Fitting a minibinder to a PepSY-like domain

The site on this beta-lactamase-inhibitor-like PepSY-like domain-containing protein from Bacteroidota posed a mixed chemical problem. Its strands displayed aromatic and aliphatic side chains among charged ones, so the 64-residue minibinder had to cover greasy patches while leaving nearby charges paired or solvated. All structures and binding outcomes described here were computed, and none was measured.

Target sequence: MFTLLSAAVFANSPSAVNEKVLKAFKETFTAAEQVKWNEGDNSYSVRFIQDDIRYIVYYDKDGVITSSMRFYEPAKLPMNILKAISQRYADKTAFGVTEITAGDEVAYFVRMQDAKYYYTIKFNAFAEGFRYEKLKKQQ

Starting binder sequence: MKFTEKEKKLLKAMAKAMNVDVEDLIEEVKKSGIGIEDIVDQAYFVFSPEDEKRFLEIMEEYEQ

Co-folded model of the target and the binder:
Amino acid sequence: MFTLLSAAVFANSPSAVNEKVLKAFKETFTAAEQVKWNEGDNSYSVRFIQDDIRYIVYYDKDGVITSSMRFYEPAKLPMNILKAISQRYADKTAFGVTEITAGDEVAYFVRMQDAKYYYTIKFNAFAEGFRYEKLKKQQ
Amino acid sequence: MKFTEKEKKLLKAMAKAMNVDVEDLIEEVKKSGIGIEDIVDQAYFVFSPEDEKRFLEIMEEYEQ
């Protein structure tokens, strides 16, 4: 279990990051901008923007990605998920996506709203919605 | 999960910007597993554009 956030030390300099991790990062994310590193217990995280997507990528000390997050507008969702949204949530407006990858599993948390509520719908890669979070707007 | 005073201030500002109950928002944040600092960094992608504008205005007011 990665617990970096509770013990994190932010480092903006590549010199605070082990060379193996830095090499792996540069090879994978060639157009990254606004790069910020954080060092945790035997792990590293990096935050950056590439192609209008905000990333948080987690590395072990050997430069292997252990999990990642991608944040983007709903238009960048896979077409099967966009279709599922248009069919099942047409009365709601999607406005943000958090994509989480850990191991070989991916989840898409789609933020939606209508006049009364905010919703979070968790989709898997097959566009099946498994979780429903609902937050009431006050009047 | 326990929040620092800075984190509580951010959650209160978020709840006000979204016009939601802060205790309801706190429960959602606890379920998400996403740290509060990550939520703030991603305000652009978490908030609707109108809510983001309101959130930034509230945070500006707090710094006075």

Round 1 combined M18I and F45I. Binder Met18, in helix 1, lay against target Tyr118 and made a backbone hydrogen bond to it, while binder loop residue Phe45 rested on target Phe71 and Tyr72. The predicted effect on binding, judged against the starting design, was a reduction. The variant could not be placed reliably on the target, so contacts could not assign the loss to either substitution.

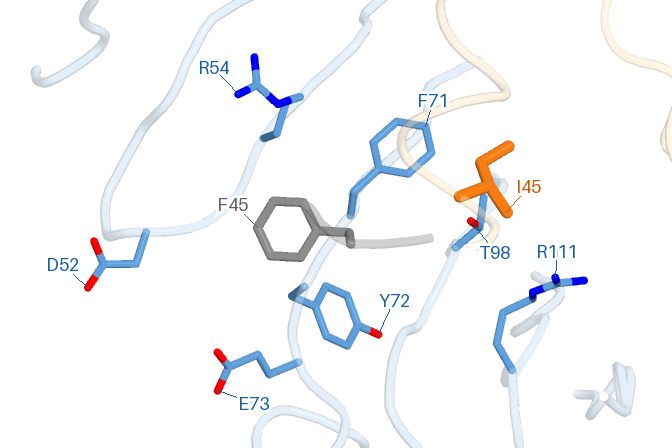
F45I, overlaid on the earlier pose near target Phe71, Tyr72 and Glu73, with the old side chain gray, the new one orange and target residues blue. Only one of the repeated predictions is pictured each time, with dashes for its possible hydrogen bonds; a bond that most other predictions lack is treated as absent in the text.

Round 2 made one change, N19H. Binder loop residue Asn19 had nestled against target Gln138, with both its backbone and side chain hydrogen bonded to that residue's backbone. The modelled outcome for binding was a steep decline. No dependable pose emerged; perhaps the bulkier imidazole could not reproduce the amide's hydrogen bond geometry.

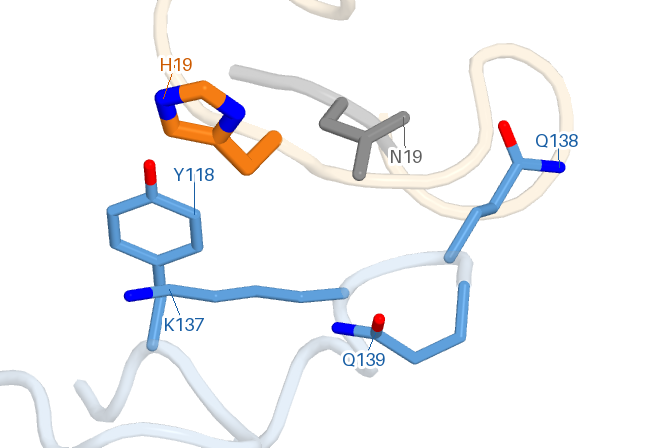
N19H, overlaid on the earlier pose beside target Tyr118, Lys137 and Gln138.

Round 3 tried M18V alone, at the binder's contact with target Tyr118. This substitution greatly weakened predicted binding and left the binder's placement uncertain. Valine is short, beta-branched and less suited to a helix, so it plausibly lacked methionine's ability to drape over the ring. Isoleucine in round 1 shared that branching.

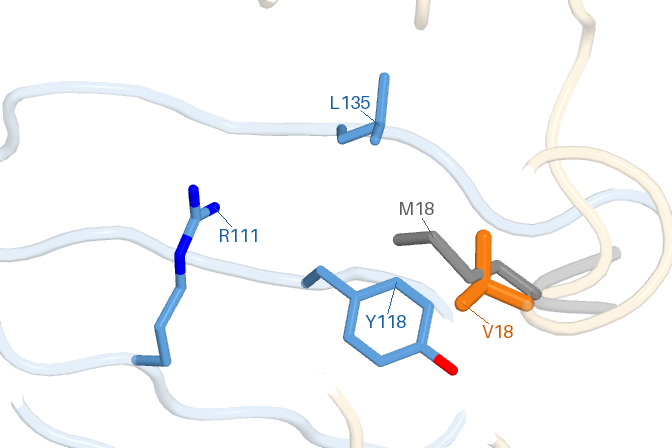
M18V with target Arg111, Tyr118 and Leu135.

Round 4 introduced D41E in helix 3, where binder Asp41 had formed a salt bridge with target Arg47. The call was that predicted binding went up, and the variant became the current lead. Binder Glu41 paired with target Lys36 instead. Elsewhere, binder Ile34 met target Met69, and binder Glu28 came near the like charge of target Glu133. The extra methylene probably let the carboxylate reach a different partner and the binder settle differently.

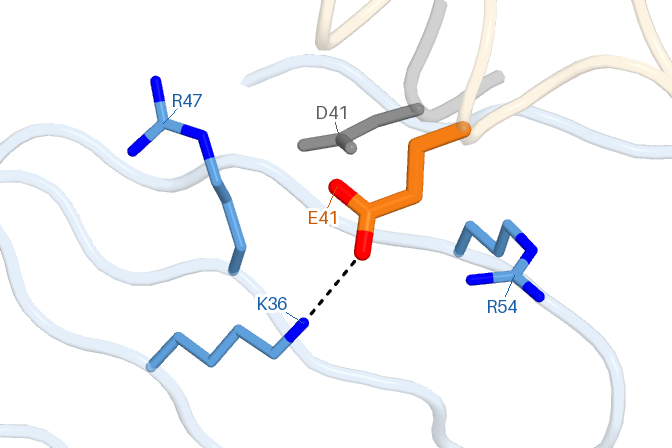
D41E with target Lys36, Arg47 and Arg54.

Round 5 paired V20S with D24G. Binder loop residue Val20 had touched target Tyr118 and Leu135, and binder Asp24, in helix 2, also leaned on that leucine. Computed affinity was sharply diminished versus the current lead, with no trustworthy pose. Serine may have spoiled a nonpolar contact and glycine may have loosened the helix, but their effects were not separated.

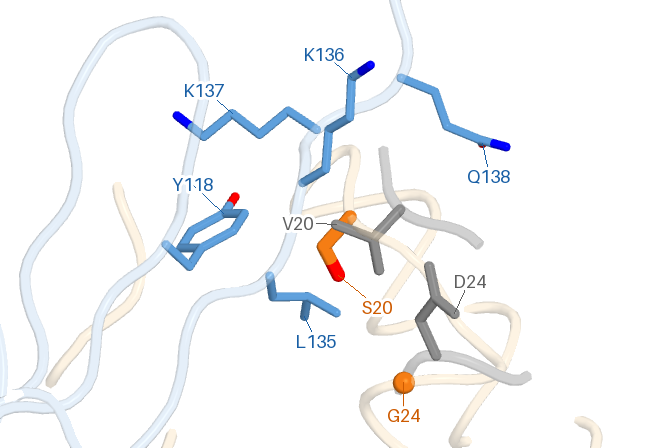
V20S and D24G, overlaid on the earlier pose near target Tyr118, Leu135 and Gln138.

Round 6 brought together M18E and E28Y. Binder Met18 sat on target Tyr118, while binder Glu28, in helix 2, formed a salt bridge with target Arg111 and pressed against target Glu133. The expected effect on binding, relative to the current lead, was a large reduction. The new contacts could not be established. A charge replacing methionine's nonpolar surface was a plausible cause, although the bulky tyrosine could have contributed.

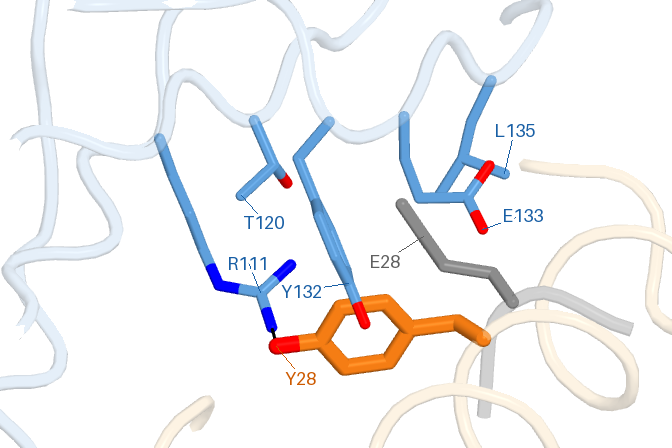
E28Y with target Arg111, Glu133 and Leu135.

Round 7 changed helix 4 with E63D, where binder Glu63 had no persistent contact with the target. The predicted outcome for binding was essentially no change, and the substitution was not kept. Asp63 found no partner either, as might be expected for a conservative swap away from the interface.

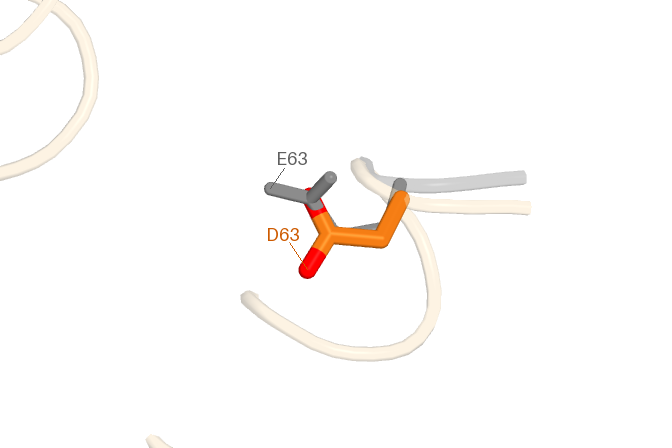
E63D, with no target residue near enough to draw.

Round 8 tested D24F and S48R. Binder Asp24 had rested against target Leu135, and binder loop residue Ser48 against target Phe95. Together the substitutions greatly weakened modelled binding, and no clear docking arrangement remained. Both added considerable bulk at existing contacts, so crowding was possible at either site.

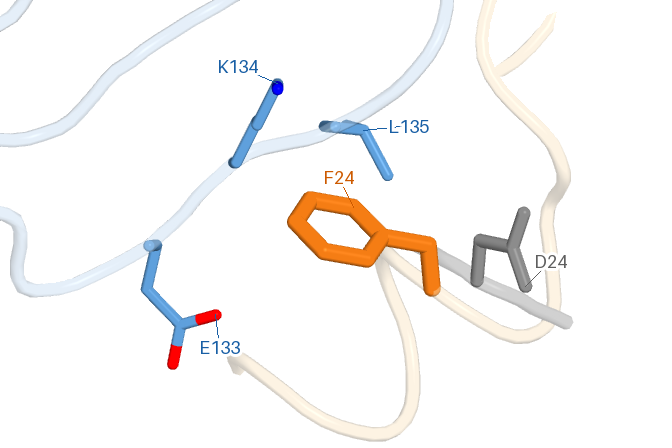
D24F, overlaid on the earlier pose near target Glu133, Lys134 and Leu135.

Round 9 placed M59E in helix 4, where binder Met59 made no lasting target contact. The call on predicted binding was down. Glu59 also stayed clear of the target, yet the binder shifted. Its Ile34 reached target Ile100 and Phe109, and its Glu37 reached target Ile56, but salt bridges from binder Glu28, Lys31 and Asp38 to target Arg111, Glu133 and Arg47, respectively, disappeared. The new charge may have acted indirectly by disturbing the binder's own helix packing.

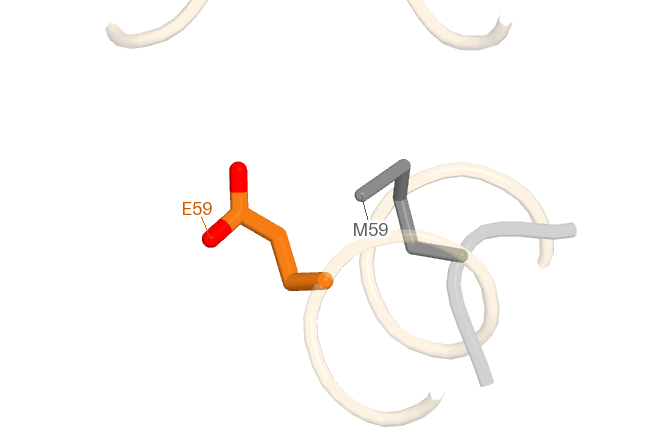
M59E, with the old binder overlaid on the new pose and no target residue near enough to draw.

Round 10 combined A17W and N19G. Binder Ala17, in helix 1, had no regular target partner, whereas binder Asn19 held target Gln138. Predicted affinity was diminished versus the current lead. Trp17 gained no stable contact, and Gly19 kept only the hydrogen bond between backbones. The binder moved, bringing its Ile34 to target Ile100 and its Asp38 to target Thr98, away from target Arg47 and Ile56. As in round 2, losing the asparagine amide was a likely cost, though the tryptophan could not be excluded.

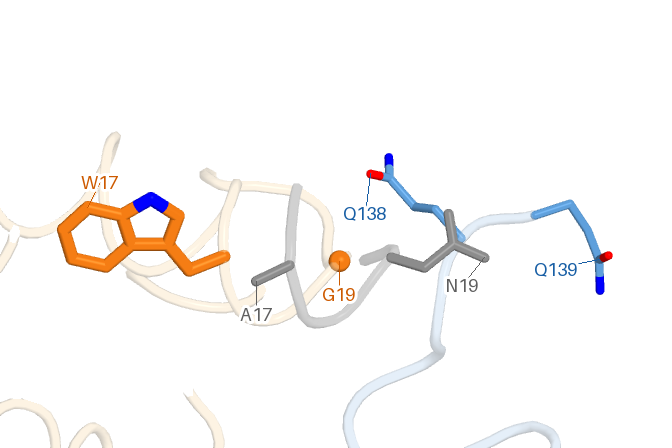
N19G and A17W with target Gln138 and Gln139.

Round 11 tried E28A, removing the binder carboxylate that lay near both target Arg111 and Glu133. Its computed effect on binding, judged against the current lead, was about neutral, and it was not adopted. Binder Ala28 touched target Glu133 and Leu135. Binder Lys31 gained a backbone hydrogen bond with target Tyr132, while binder Val20 left target Leu135. Relief from charge repulsion may have roughly offset the lost salt bridge.

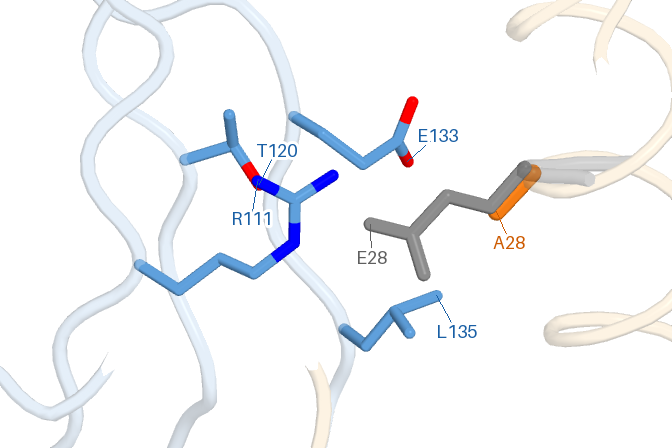
E28A with target Arg111, Glu133 and Leu135.

Round 12 made two loop changes, D21K and V46G. Binder Asp21 had only grazed target Gln138, and binder Val46 had made a backbone hydrogen bond with target Arg111. The predicted outcome for binding was an improvement, and both substitutions joined the current lead. Binder Lys21 lay along target Gln138, to which binder Val20 gained a backbone hydrogen bond, while binder Gly46 just brushed target Phe95 and Arg111. A closer fit around the glutamine could explain the gain, but so could the backbone freedom of glycine.

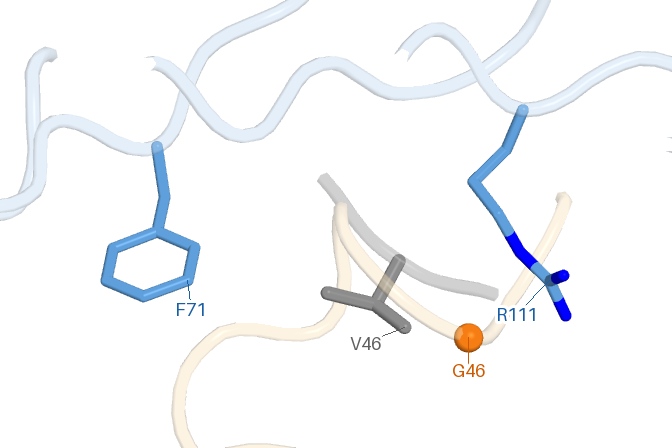
V46G with target Phe71 and Arg111.

Round 13 paired E28S with A43N. Binder Glu28 still bridged to target Arg111 while touching target Glu133 and Leu135, and binder loop residue Ala43 had no consistent target contact. The pair strengthened modelled binding and was carried forward. Binder Ser28 hydrogen bonded to target Glu133 and stayed against Leu135, while binder Asn43 remained unengaged. The gain came despite lost interactions from binder Lys31, Phe45 and Ser48 to target Glu133, Arg111 and Phe95, respectively. The hydroxyl plausibly turned a repulsion into an attraction, which alanine could not do, although A43N may have shared in the effect.

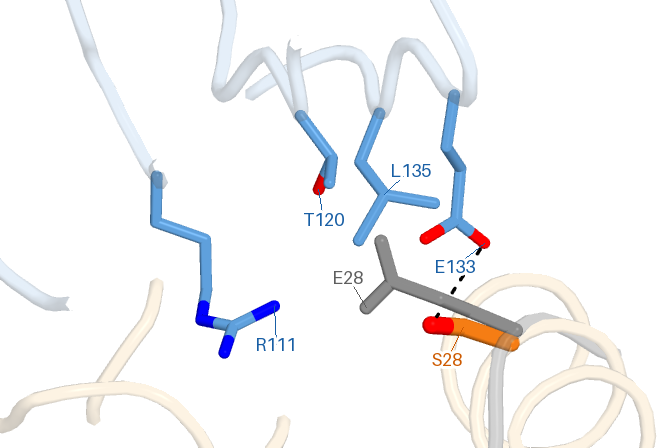
E28S with target Arg111, Glu133 and Leu135.

Round 14 introduced M18F and K21A, where binder Met18 had engaged target Tyr118 and binder Lys21 had flanked target Gln138. The call was that computed binding went far down. Phe18 still touched the tyrosine but lacked the backbone hydrogen bond. Ala21 scarcely reached the glutamine, and binder Val20 lost its hydrogen bond there. A rigid ring, a shortened side chain or both may have pulled this stretch of backbone out of alignment.

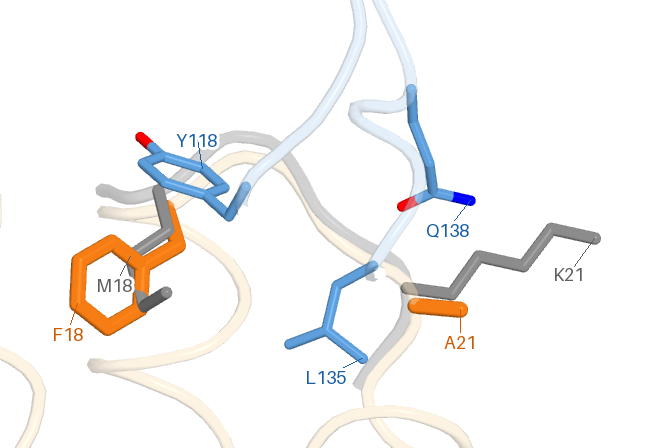
M18F and K21A with target Tyr118, Leu135 and Gln138.

Round 15 tested E41L and Y44W. By then binder Glu41 only skimmed target Lys36 and Arg54, while binder loop residue Tyr44 rested on target Thr98 and Arg111, with a backbone hydrogen bond to the latter. Expected affinity fell below that of the current lead. Leu41 made a backbone hydrogen bond with target Arg54, and Trp44 kept the tyrosine's contacts while adding target Phe71. These contacts did not explain the decline.

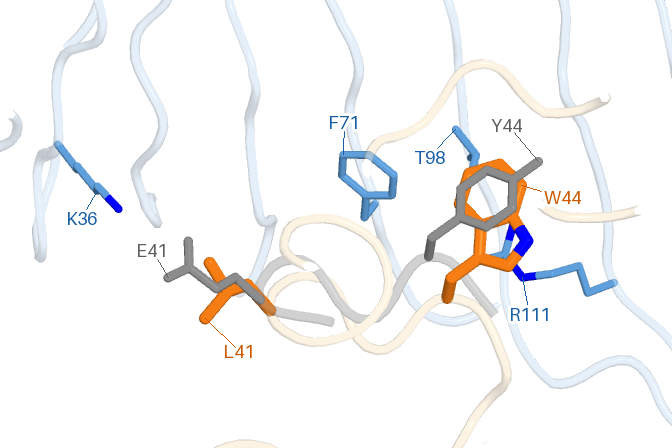
Y44W and E41L with target Lys36, Phe71, Thr98 and Arg111.

Round 16 combined D38N and F45Y. Binder Asp38, in helix 3, had formed a salt bridge with target Arg47 and touched target Ile56, and binder Phe45 now lay against target Arg111. The predicted effect on binding, against the current lead, was a large reduction. In a shifted pose, Asn38 touched target Ile56 and Phe71 without the salt bridge, and Tyr45 moved to target Tyr72 and Glu73. Binder Lys31, Gln42 and Tyr44 lost packing against target Tyr132, Phe71 and Thr98, respectively. Neutralizing the aspartate may have released an anchor, though this round alone could not separate the substitutions.

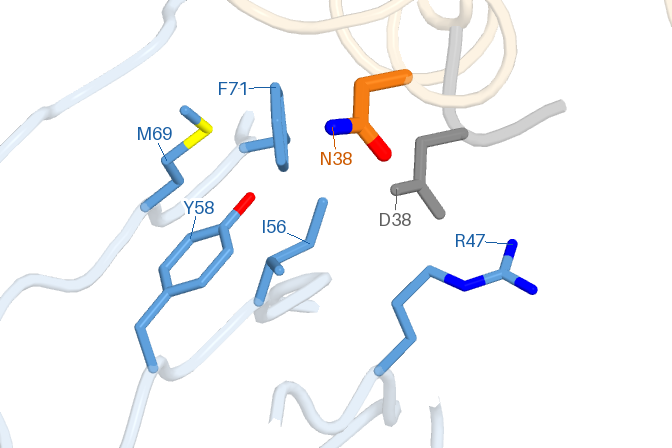
D38N with target Arg47, Ile56 and Phe71.

Round 17 made the change F45Y by itself, at the binder ring resting on target Arg111. The modelled outcome for binding was no appreciable change, and the current lead stayed. Tyr45 kept the same contact, suggesting that its hydroxyl was tolerated. The loss in round 16 therefore probably arose from D38N, alone or in combination with the tyrosine.

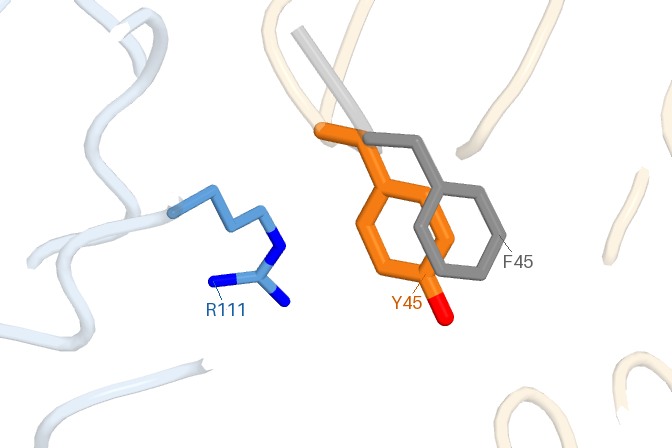
F45Y with target Arg111.

The best design overall came from round 13 and carried D21K, E28S, D41E, A43N and V46G. It was predicted to bind far better than the starting design, and its interface was modelled with confidence.

Final binder sequence: MKFTEKEKKLLKAMAKAMNVKVEDLIESVKKSGIGIEDIVEQNYFGFSPEDEKRFLEIMEEYEQ

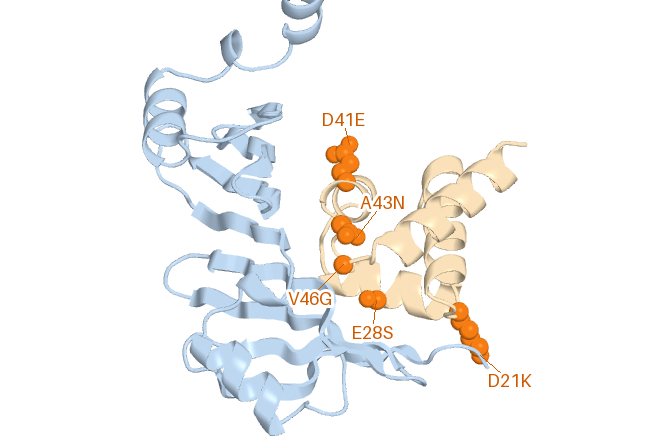
The final complex, with the target pale blue, the binder pale orange and the side chains that differ from the start shown as orange spheres.

Taken together, the predictions favored a binder whose residues 18 to 21 fitted closely against target Tyr118 and Gln138. That meant a flexible, nonpolar methionine at 18, an asparagine amide at 19 and, on evidence from paired substitutions only, a small hydrophobic valine at 20 and a long lysine at 21. At binder position 28 they favored a small hydrogen bond donor facing target Glu133. In helix 3 they favored a carboxylate at 38 for target Arg47, and glutamate over aspartate at 41, although its salt bridge did not persist.

The rest of the favored interface set binder Lys31 on target Tyr132, binder Ile34 on target Met69, and binder Gln42 on target Arg54, Ile56 and Phe71. Aromatic rings at binder positions 44 and 45 lay against target Arg111, with either phenylalanine or tyrosine serving at 45. The predictions argued against valine at binder position 18, histidine at 19 and probably a neutral residue at 38, and no replacement for Met18 appeared in an improved design. They also disfavored an acid in place of binder Met59, even though it lay outside the interface.